Mutating a minibinder against the arsenical resistance protein ArsH

Target, ArsH from Balneolaceae: MLLFNGSLHNVDQDENSFLATVYDHVLQESQDNDLDVNQVDLSKTEVPFFDPYDQTAPEHVEHLIQQFSTEELQIWIAPLYHGSIPGVMKNALDWLQLTSKNESPYLTDKKIGLICISDGTFGIQGINAMTAIAHTLRAWVLPYSIPINKLEAQVRNPDHLASYYRSKIKLMVQLLKEESLKNSQSV

Starting binder: SMSPPELVAAAPNPQDAINALLRRMVQVDQPEVNRALEEALRGLAKEADPKQKELIEAALIILEPQR

Co-folded model of the target and the binder:
Amino acid sequence: MLLFNGSLHNVDQDENSFLATVYDHVLQESQDNDLDVNQVDLSKTEVPFFDPYDQTAPEHVEHLIQQFSTEELQIWIAPLYHGSIPGVMKNALDWLQLTSKNESPYLTDKKIGLICISDGTFGIQGINAMTAIAHTLRAWVLPYSIPINKLEAQVRNPDHLASYYRSKIKLMVQLLKEESLKNSQSV
Amino acid sequence: SMSPPELVAAAPNPQDAINALLRRMVQVDQPEVNRALEEALRGLAKEADPKQKELIEAALIILEPQR
């Protein structure tokens, strides 16, 4: 399974951040479900601007593209920046153009769970942006997405609200795992 | 569409019953359906293994009314 940090936020250096908490819960839940987790973390991988007129990829970008192309199950985590996803996230996904001539181009038949973190109630805007991108890349988006209201979490009991979003993450991982098993049962 | 009790009865094993209830839970958010889902999940928890109990507990937390 691919776990994608679509931001420059370094989850290892800021372990107390809400994004780091969400990222760690997804990682732990996936491992608890016996999923091999491959991580794509934009805070640790400098991705140059995609240029459609010069598509030469550095080795680390070729590796990132291979991770996206190989992993049938994916979870994308993004903060909400100015009503959408971070620019670095969109730029990284643009590099998937290099797979356009493969037998299975882009994210064809990948199953993707979406998580967006915002300070208010607008996390659905990030979910909608990621959904449009994923569908254009020919992926299947799980009909269970998690827009997280970070400000609501700070107003409610943090332990109760953390349990609530942890439960939603557990549900997302279970639903993704189930979709993988359906495909293998048909073969 | 099938009710939560009908989904449990149609499932070939307890894990498939849980998965069917989870799929229904994400498709419909209505008080009567949510109560039937909760009852069916609590019934399955009685014979569930530890991993299944954790999954049922997570589902029950999500089904609780929010204020």

All structures here are computed rather than measured, as is every verdict on whether a mutation strengthens binding, weakens it or leaves it alone.

1. Q: What happens when the binder has valine in place of Met25 and tryptophan in place of Ile62? A: The predicted effect is strongly negative. In the parent, the best design so far, Met25 (helix 2) touches the target's Leu171, and Ile62 (helix 4) rests against the target's Ser167, Lys168 and Leu171. The mutant cannot be placed reliably. Tryptophan may be too bulky or valine too short, but their effects cannot be separated.

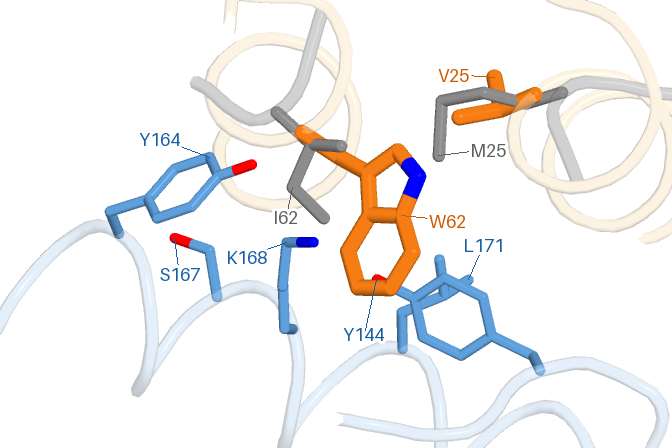
Trp62 and Val25 laid onto the parent's pose near target Tyr144, Tyr164, Ser167, Lys168 and Leu171, with old side chains gray, new ones orange and target residues blue. These views use one predicted model apiece and draw its polar contacts as dashes; the text counts only contacts that most of the models share.

2. Q: How does the binder fare with only tyrosine in place of Ile62? A: Here the predicted effect is strongly negative, and no dependable bound arrangement emerges. This mutation alone is responsible, which suggests that the site beside the target's Ser167, Lys168 and Leu171 has little room for an aromatic ring.

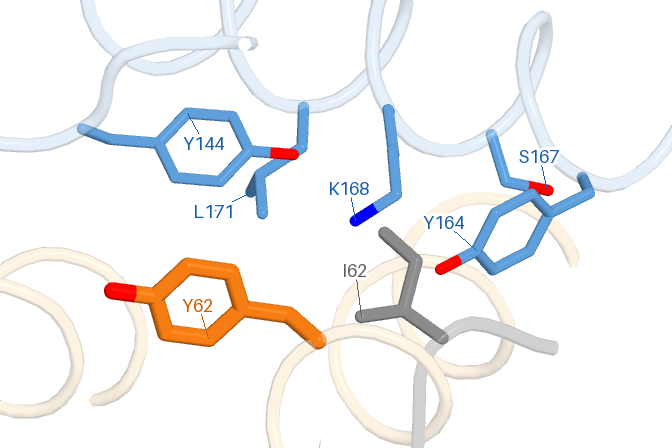
Tyrosine in place of Ile62, with target Tyr144, Tyr164, Ser167, Lys168 and Leu171.

3. Q: What comes of proline in place of both Leu22 and Leu55 in the binder? A: The pair has a large negative predicted effect. The parent's Leu22 meets target Leu171, and its Leu55 lies along target Lys170 and Gln174. The mutant's placement is uncertain. Proline cannot donate a backbone hydrogen bond, so it may distort both helices as well as removing nonpolar surface.

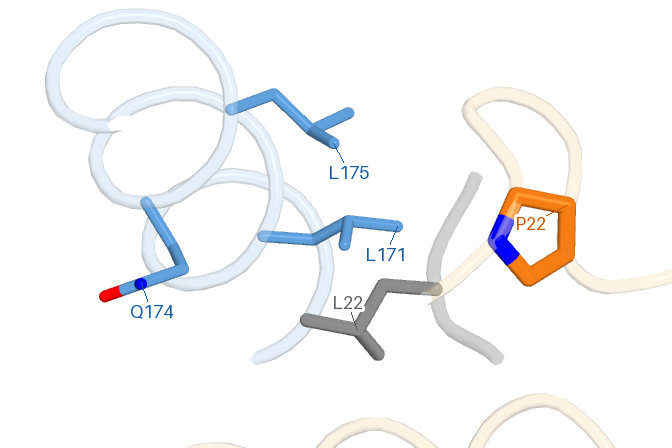
Pro22 laid onto the parent's pose, near target Leu171, Gln174 and Leu175.

4. Q: What about histidine in place of the binder's Asn19, with glycine in place of its Leu55? A: The predicted effect is heavily negative. The parent's Asn19, in helix 2, hydrogen-bonds to target Gln174 and touches Glu178, while the mutant yields no trustworthy complex. Histidine may miss that bond, and glycine removes a side chain and tends to loosen helices. Either could be responsible.

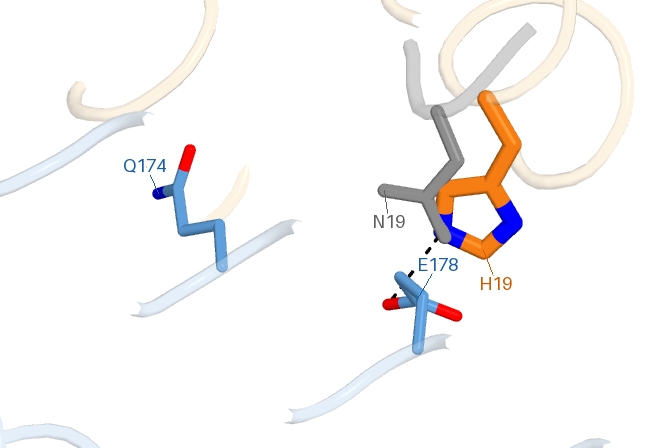
Histidine in place of Asn19, with target Gln174 and Glu178.

5. Q: Does alanine in place of the binder's Gln15 matter? A: The predicted effect is roughly neutral, so the parent stays. Gln15, in helix 2, only grazes target Gln174, and alanine makes no lasting contact, so there is probably little to lose. Elsewhere, binder Gln66 gains a hydrogen bond to target His160 without evident benefit.

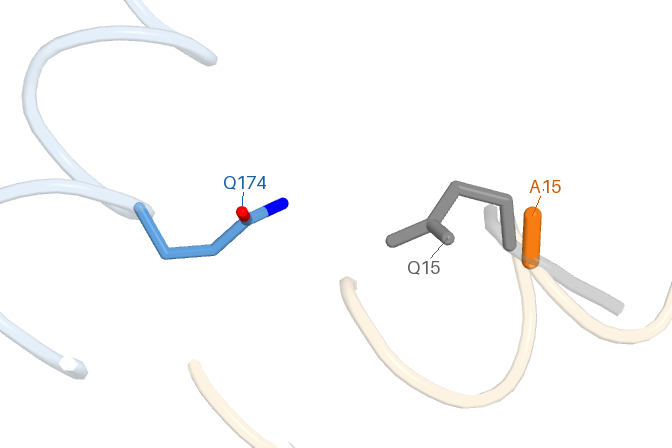
Alanine in place of Gln15, with target Gln174.

6. Q: What follows from isoleucine in place of Val26 and glycine in place of Pro65 in the binder? A: The predicted effect is positive, and this mutant becomes the parent. Val26, in helix 2, touches the target's loop residue Tyr144; isoleucine, one carbon larger, also reaches target Leu175. Gly65 brushes target Tyr164, where proline had no stable contact, while binder Met25 loses its contact with target Leu171. Fuller nonpolar packing is a plausible cause, though removing a helical proline may also help.

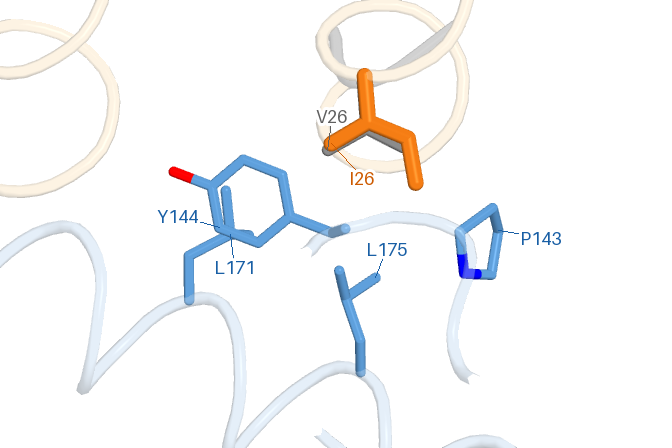
Isoleucine in place of Val26, with target Pro143, Tyr144, Leu171 and Leu175.

7. Q: How does the binder respond to isoleucine in place of Glu54 and leucine in place of Ile62? A: A large negative effect is predicted. The parent's Glu54, in helix 4, forms a salt bridge with target Lys170, which uncharged isoleucine cannot do. Leucine changes the branching at position 62. The mutant's position on the target is too doubtful to show new contacts.

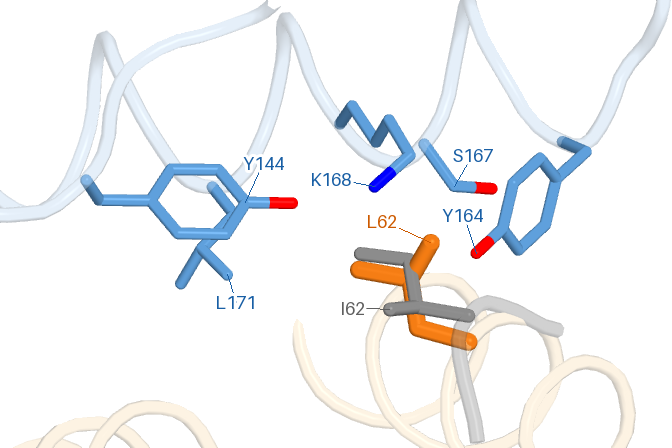
Leucine in place of Ile62, with target Tyr144, Tyr164, Ser167, Lys168 and Leu171.

8. Q: And leucine in place of the binder's Ile62 on its own? A: The predicted effect is negative. Leucine keeps the contacts with target Ser167, Lys168 and Leu171 and adds Tyr164, but binder Ile61 loses touch with target Ser167. Branching farther from the backbone may seat the helix less well. The loss is milder than in mutant 7, which suggests that replacing Glu54 carries its own cost.

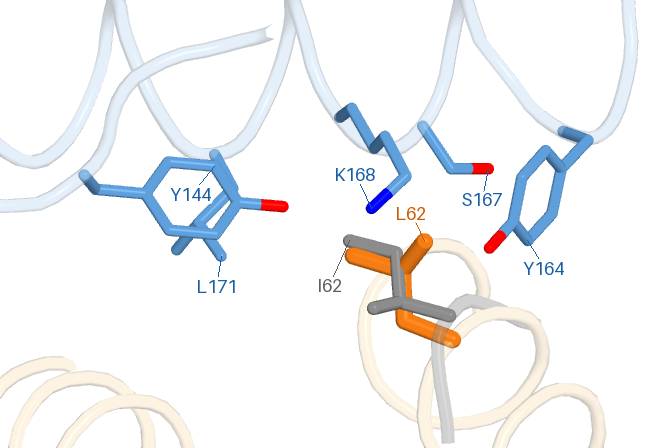
Leucine alone in place of Ile62, among target Tyr144, Tyr164, Ser167, Lys168 and Leu171.

9. Q: What if the binder has valine in place of Ile26 and glutamate in place of Ile62? A: The predicted effect comes out negative. Glu62 hydrogen-bonds to target Tyr144, forms a salt bridge with Lys168 and touches Leu171, but Val26 no longer reaches target Leu175. Binder Ala58 shifts from target Lys170 to Leu171, and binder Ile61 leaves target Ser167. The new polar bonds may not repay the lost packing and the cost of partly burying a charge.

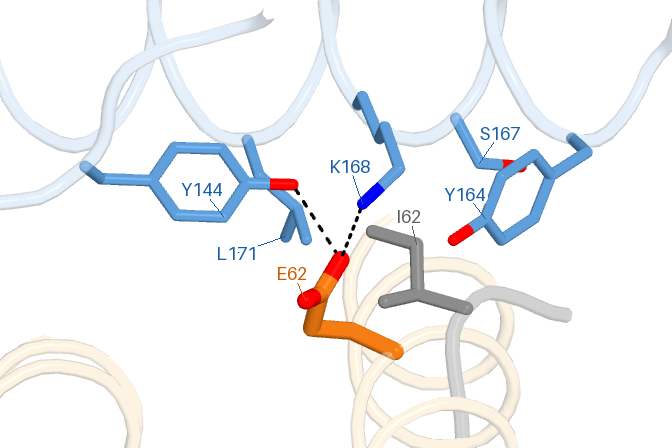
Glutamate in place of Ile62, with target Tyr144, Tyr164, Ser167, Lys168 and Leu171.

10. Q: What do methionine in place of Gln15 and valine in place of Ile62 do for the binder? A: Together they have a positive predicted effect, and both are carried forward. Met15 merely skims target Gln174, as glutamine did, and Val62 retains target Ser167, Lys168 and Leu171. Binder Lys51 gains a hydrogen bond to target Asn33, and binder Ala58 now touches target Leu171. Compact valine may let helix 4 settle more snugly, but neither mutation is tested alone.

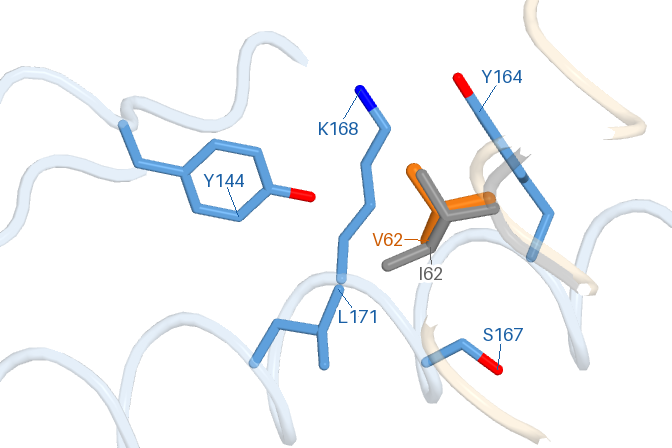
Valine in place of Ile62, with target Tyr144, Tyr164, Ser167, Lys168 and Leu171.

11. Q: What is the result of methionine in place of the binder's Ala59? A: The predicted effect is positive, making this mutant the parent. Alanine, in helix 4, hardly reaches target Leu171, whereas methionine lies against it. Binder Leu22 also picks up target Gln174 and Leu175, though binder Leu55 gives up target Lys170 and binder Ala58 gives up target Leu171. The long, flexible, nonpolar side chain probably fills space that alanine left empty.

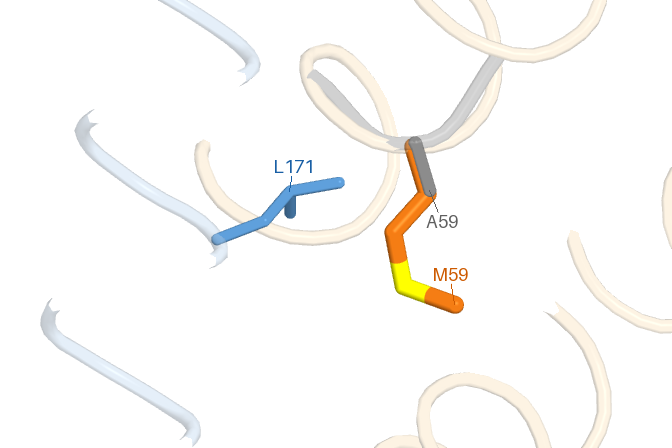
Methionine in place of Ala59, with target Leu171.

12. Q: How do valine in place of Leu22 and phenylalanine in place of Arg23 affect the binder? A: Their predicted effect is sharply negative. Leu22 spans target Leu171, Gln174 and Leu175, but valine keeps only Leu175. Phe23 removes a positive charge near target Lys182 yet finds no lasting contact itself. Binder Leu55 regains target Lys170. The shorter reach at position 22 is a likely cause, though phenylalanine may contribute.

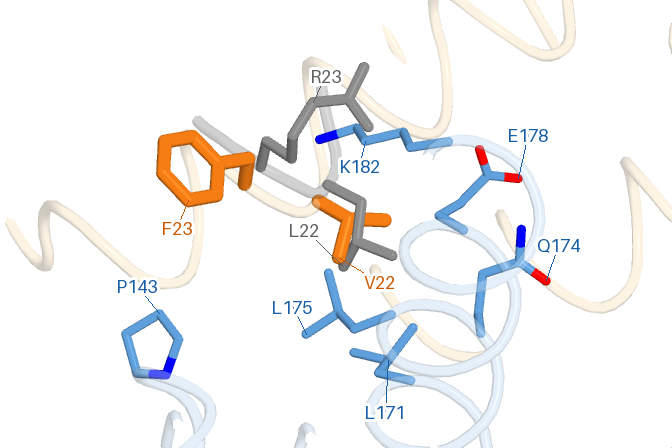
Valine in place of Leu22 and phenylalanine in place of Arg23, with target Pro143, Leu171, Gln174, Leu175, Glu178 and Lys182.

13. Q: What about phenylalanine in place of the binder's Leu22, with leucine in place of its Ile61? A: This pair is predicted to have a strongly negative effect. Phe22 touches target Tyr144 and Leu171 but abandons Gln174 and Leu175. Leu61 only brushes target Tyr164 and Ser167, whereas isoleucine rested on Ser167. Binder Ala58 gains target Leu171, but binder Asn19, Ile26 and Val62 lose their links to target Gln174, Leu175 and Leu171, respectively. Such scattered losses suggest a shifted fit, perhaps forced by the ring.

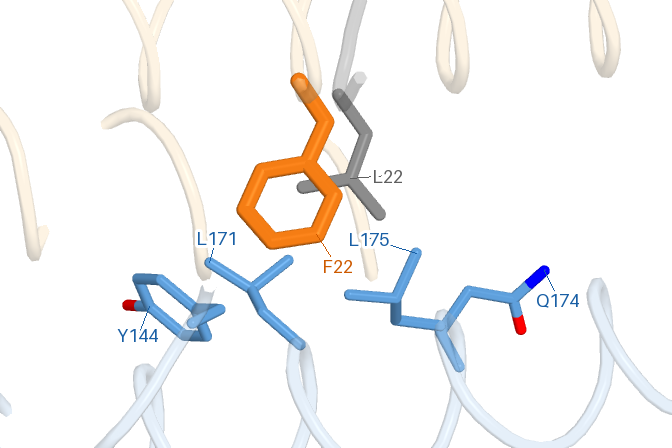
Phenylalanine in place of Leu22, with target Tyr144, Leu171, Gln174 and Leu175.

14. Q: How does a binder with valine in place of Ile26 and tyrosine in place of Ile61 compare? A: The predicted effect is negative. Val26 still touches target Tyr144 and Leu175, while Tyr61 trades target Ser167 for Ser163 and Tyr164. Leaving Ser167 may matter, as may the smaller valine, but the contacts do not settle the cause.

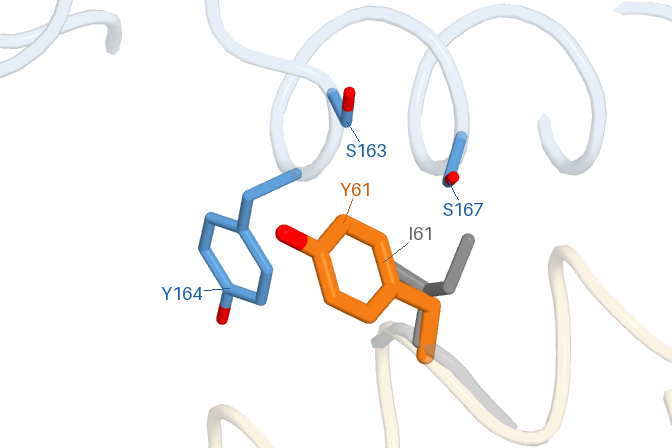
Tyrosine in place of Ile61, with target Ser163, Tyr164 and Ser167.

15. Q: What happens with isoleucine in place of Leu55 and asparagine in place of Gln66 in the binder? A: The predicted effect is about neutral, and neither mutation is kept. Ile55 meets target Gln174 just as leucine does. Asn66 hydrogen-bonds to target Tyr164, which glutamine only grazed. Binder Ala58 gains target Leu171, while binder Val62 loses target Tyr164, so small changes may cancel out.

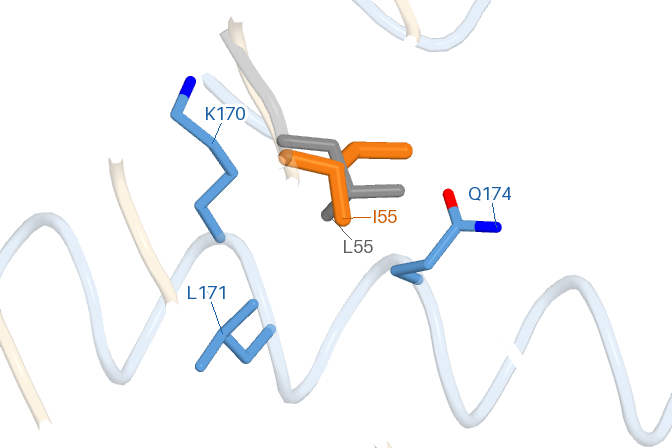
Isoleucine in place of Leu55, with target Lys170, Leu171 and Gln174.

The best design overall is mutant 11, which differs from the start by Met15, Ile26, Met59, Val62 and Gly65. Its interface is modelled with confidence, and the combined predicted effect is strongly positive.

Final binder: SMSPPELVAAAPNPMDAINALLRRMIQVDQPEVNRALEEALRGLAKEADPKQKELIEAMLIVLEGQR

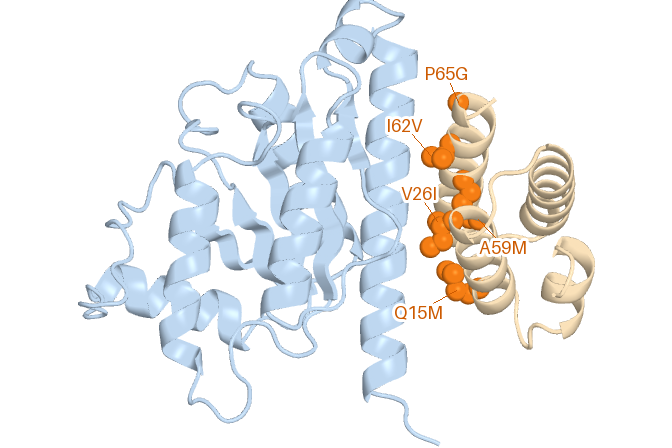
The final complex, with the target pale blue, the binder pale orange and side chains that differ from the start as orange spheres.

What does ArsH want from a binder? The predictions favor nonpolar side chains from helices 2 and 4 gathered around the target's Leu171. Binder Leu22, Met25, Met59 and Val62 all touch it, and Met59 is the one gain traced to a single mutation. Binder Ile26 extends this patch to target Tyr144 and Leu175. Binder position 62 appears to suit compact valine or isoleucine, position 22 leucine, position 61 isoleucine against target Ser167, and position 55 leucine or isoleucine against target Gln174.

Around this patch, the predictions favor keeping binder Glu54 paired with target Lys170, and binder Asn19 hydrogen-bonded to target Gln174 and Glu178. In the binder, they disfavor tyrosine or leucine at position 62. With less certainty, because the mutations come in pairs, they also disfavor tryptophan or glutamate there, valine or phenylalanine at 22, leucine or tyrosine at 61, proline at 22 or 55, and glycine at 55.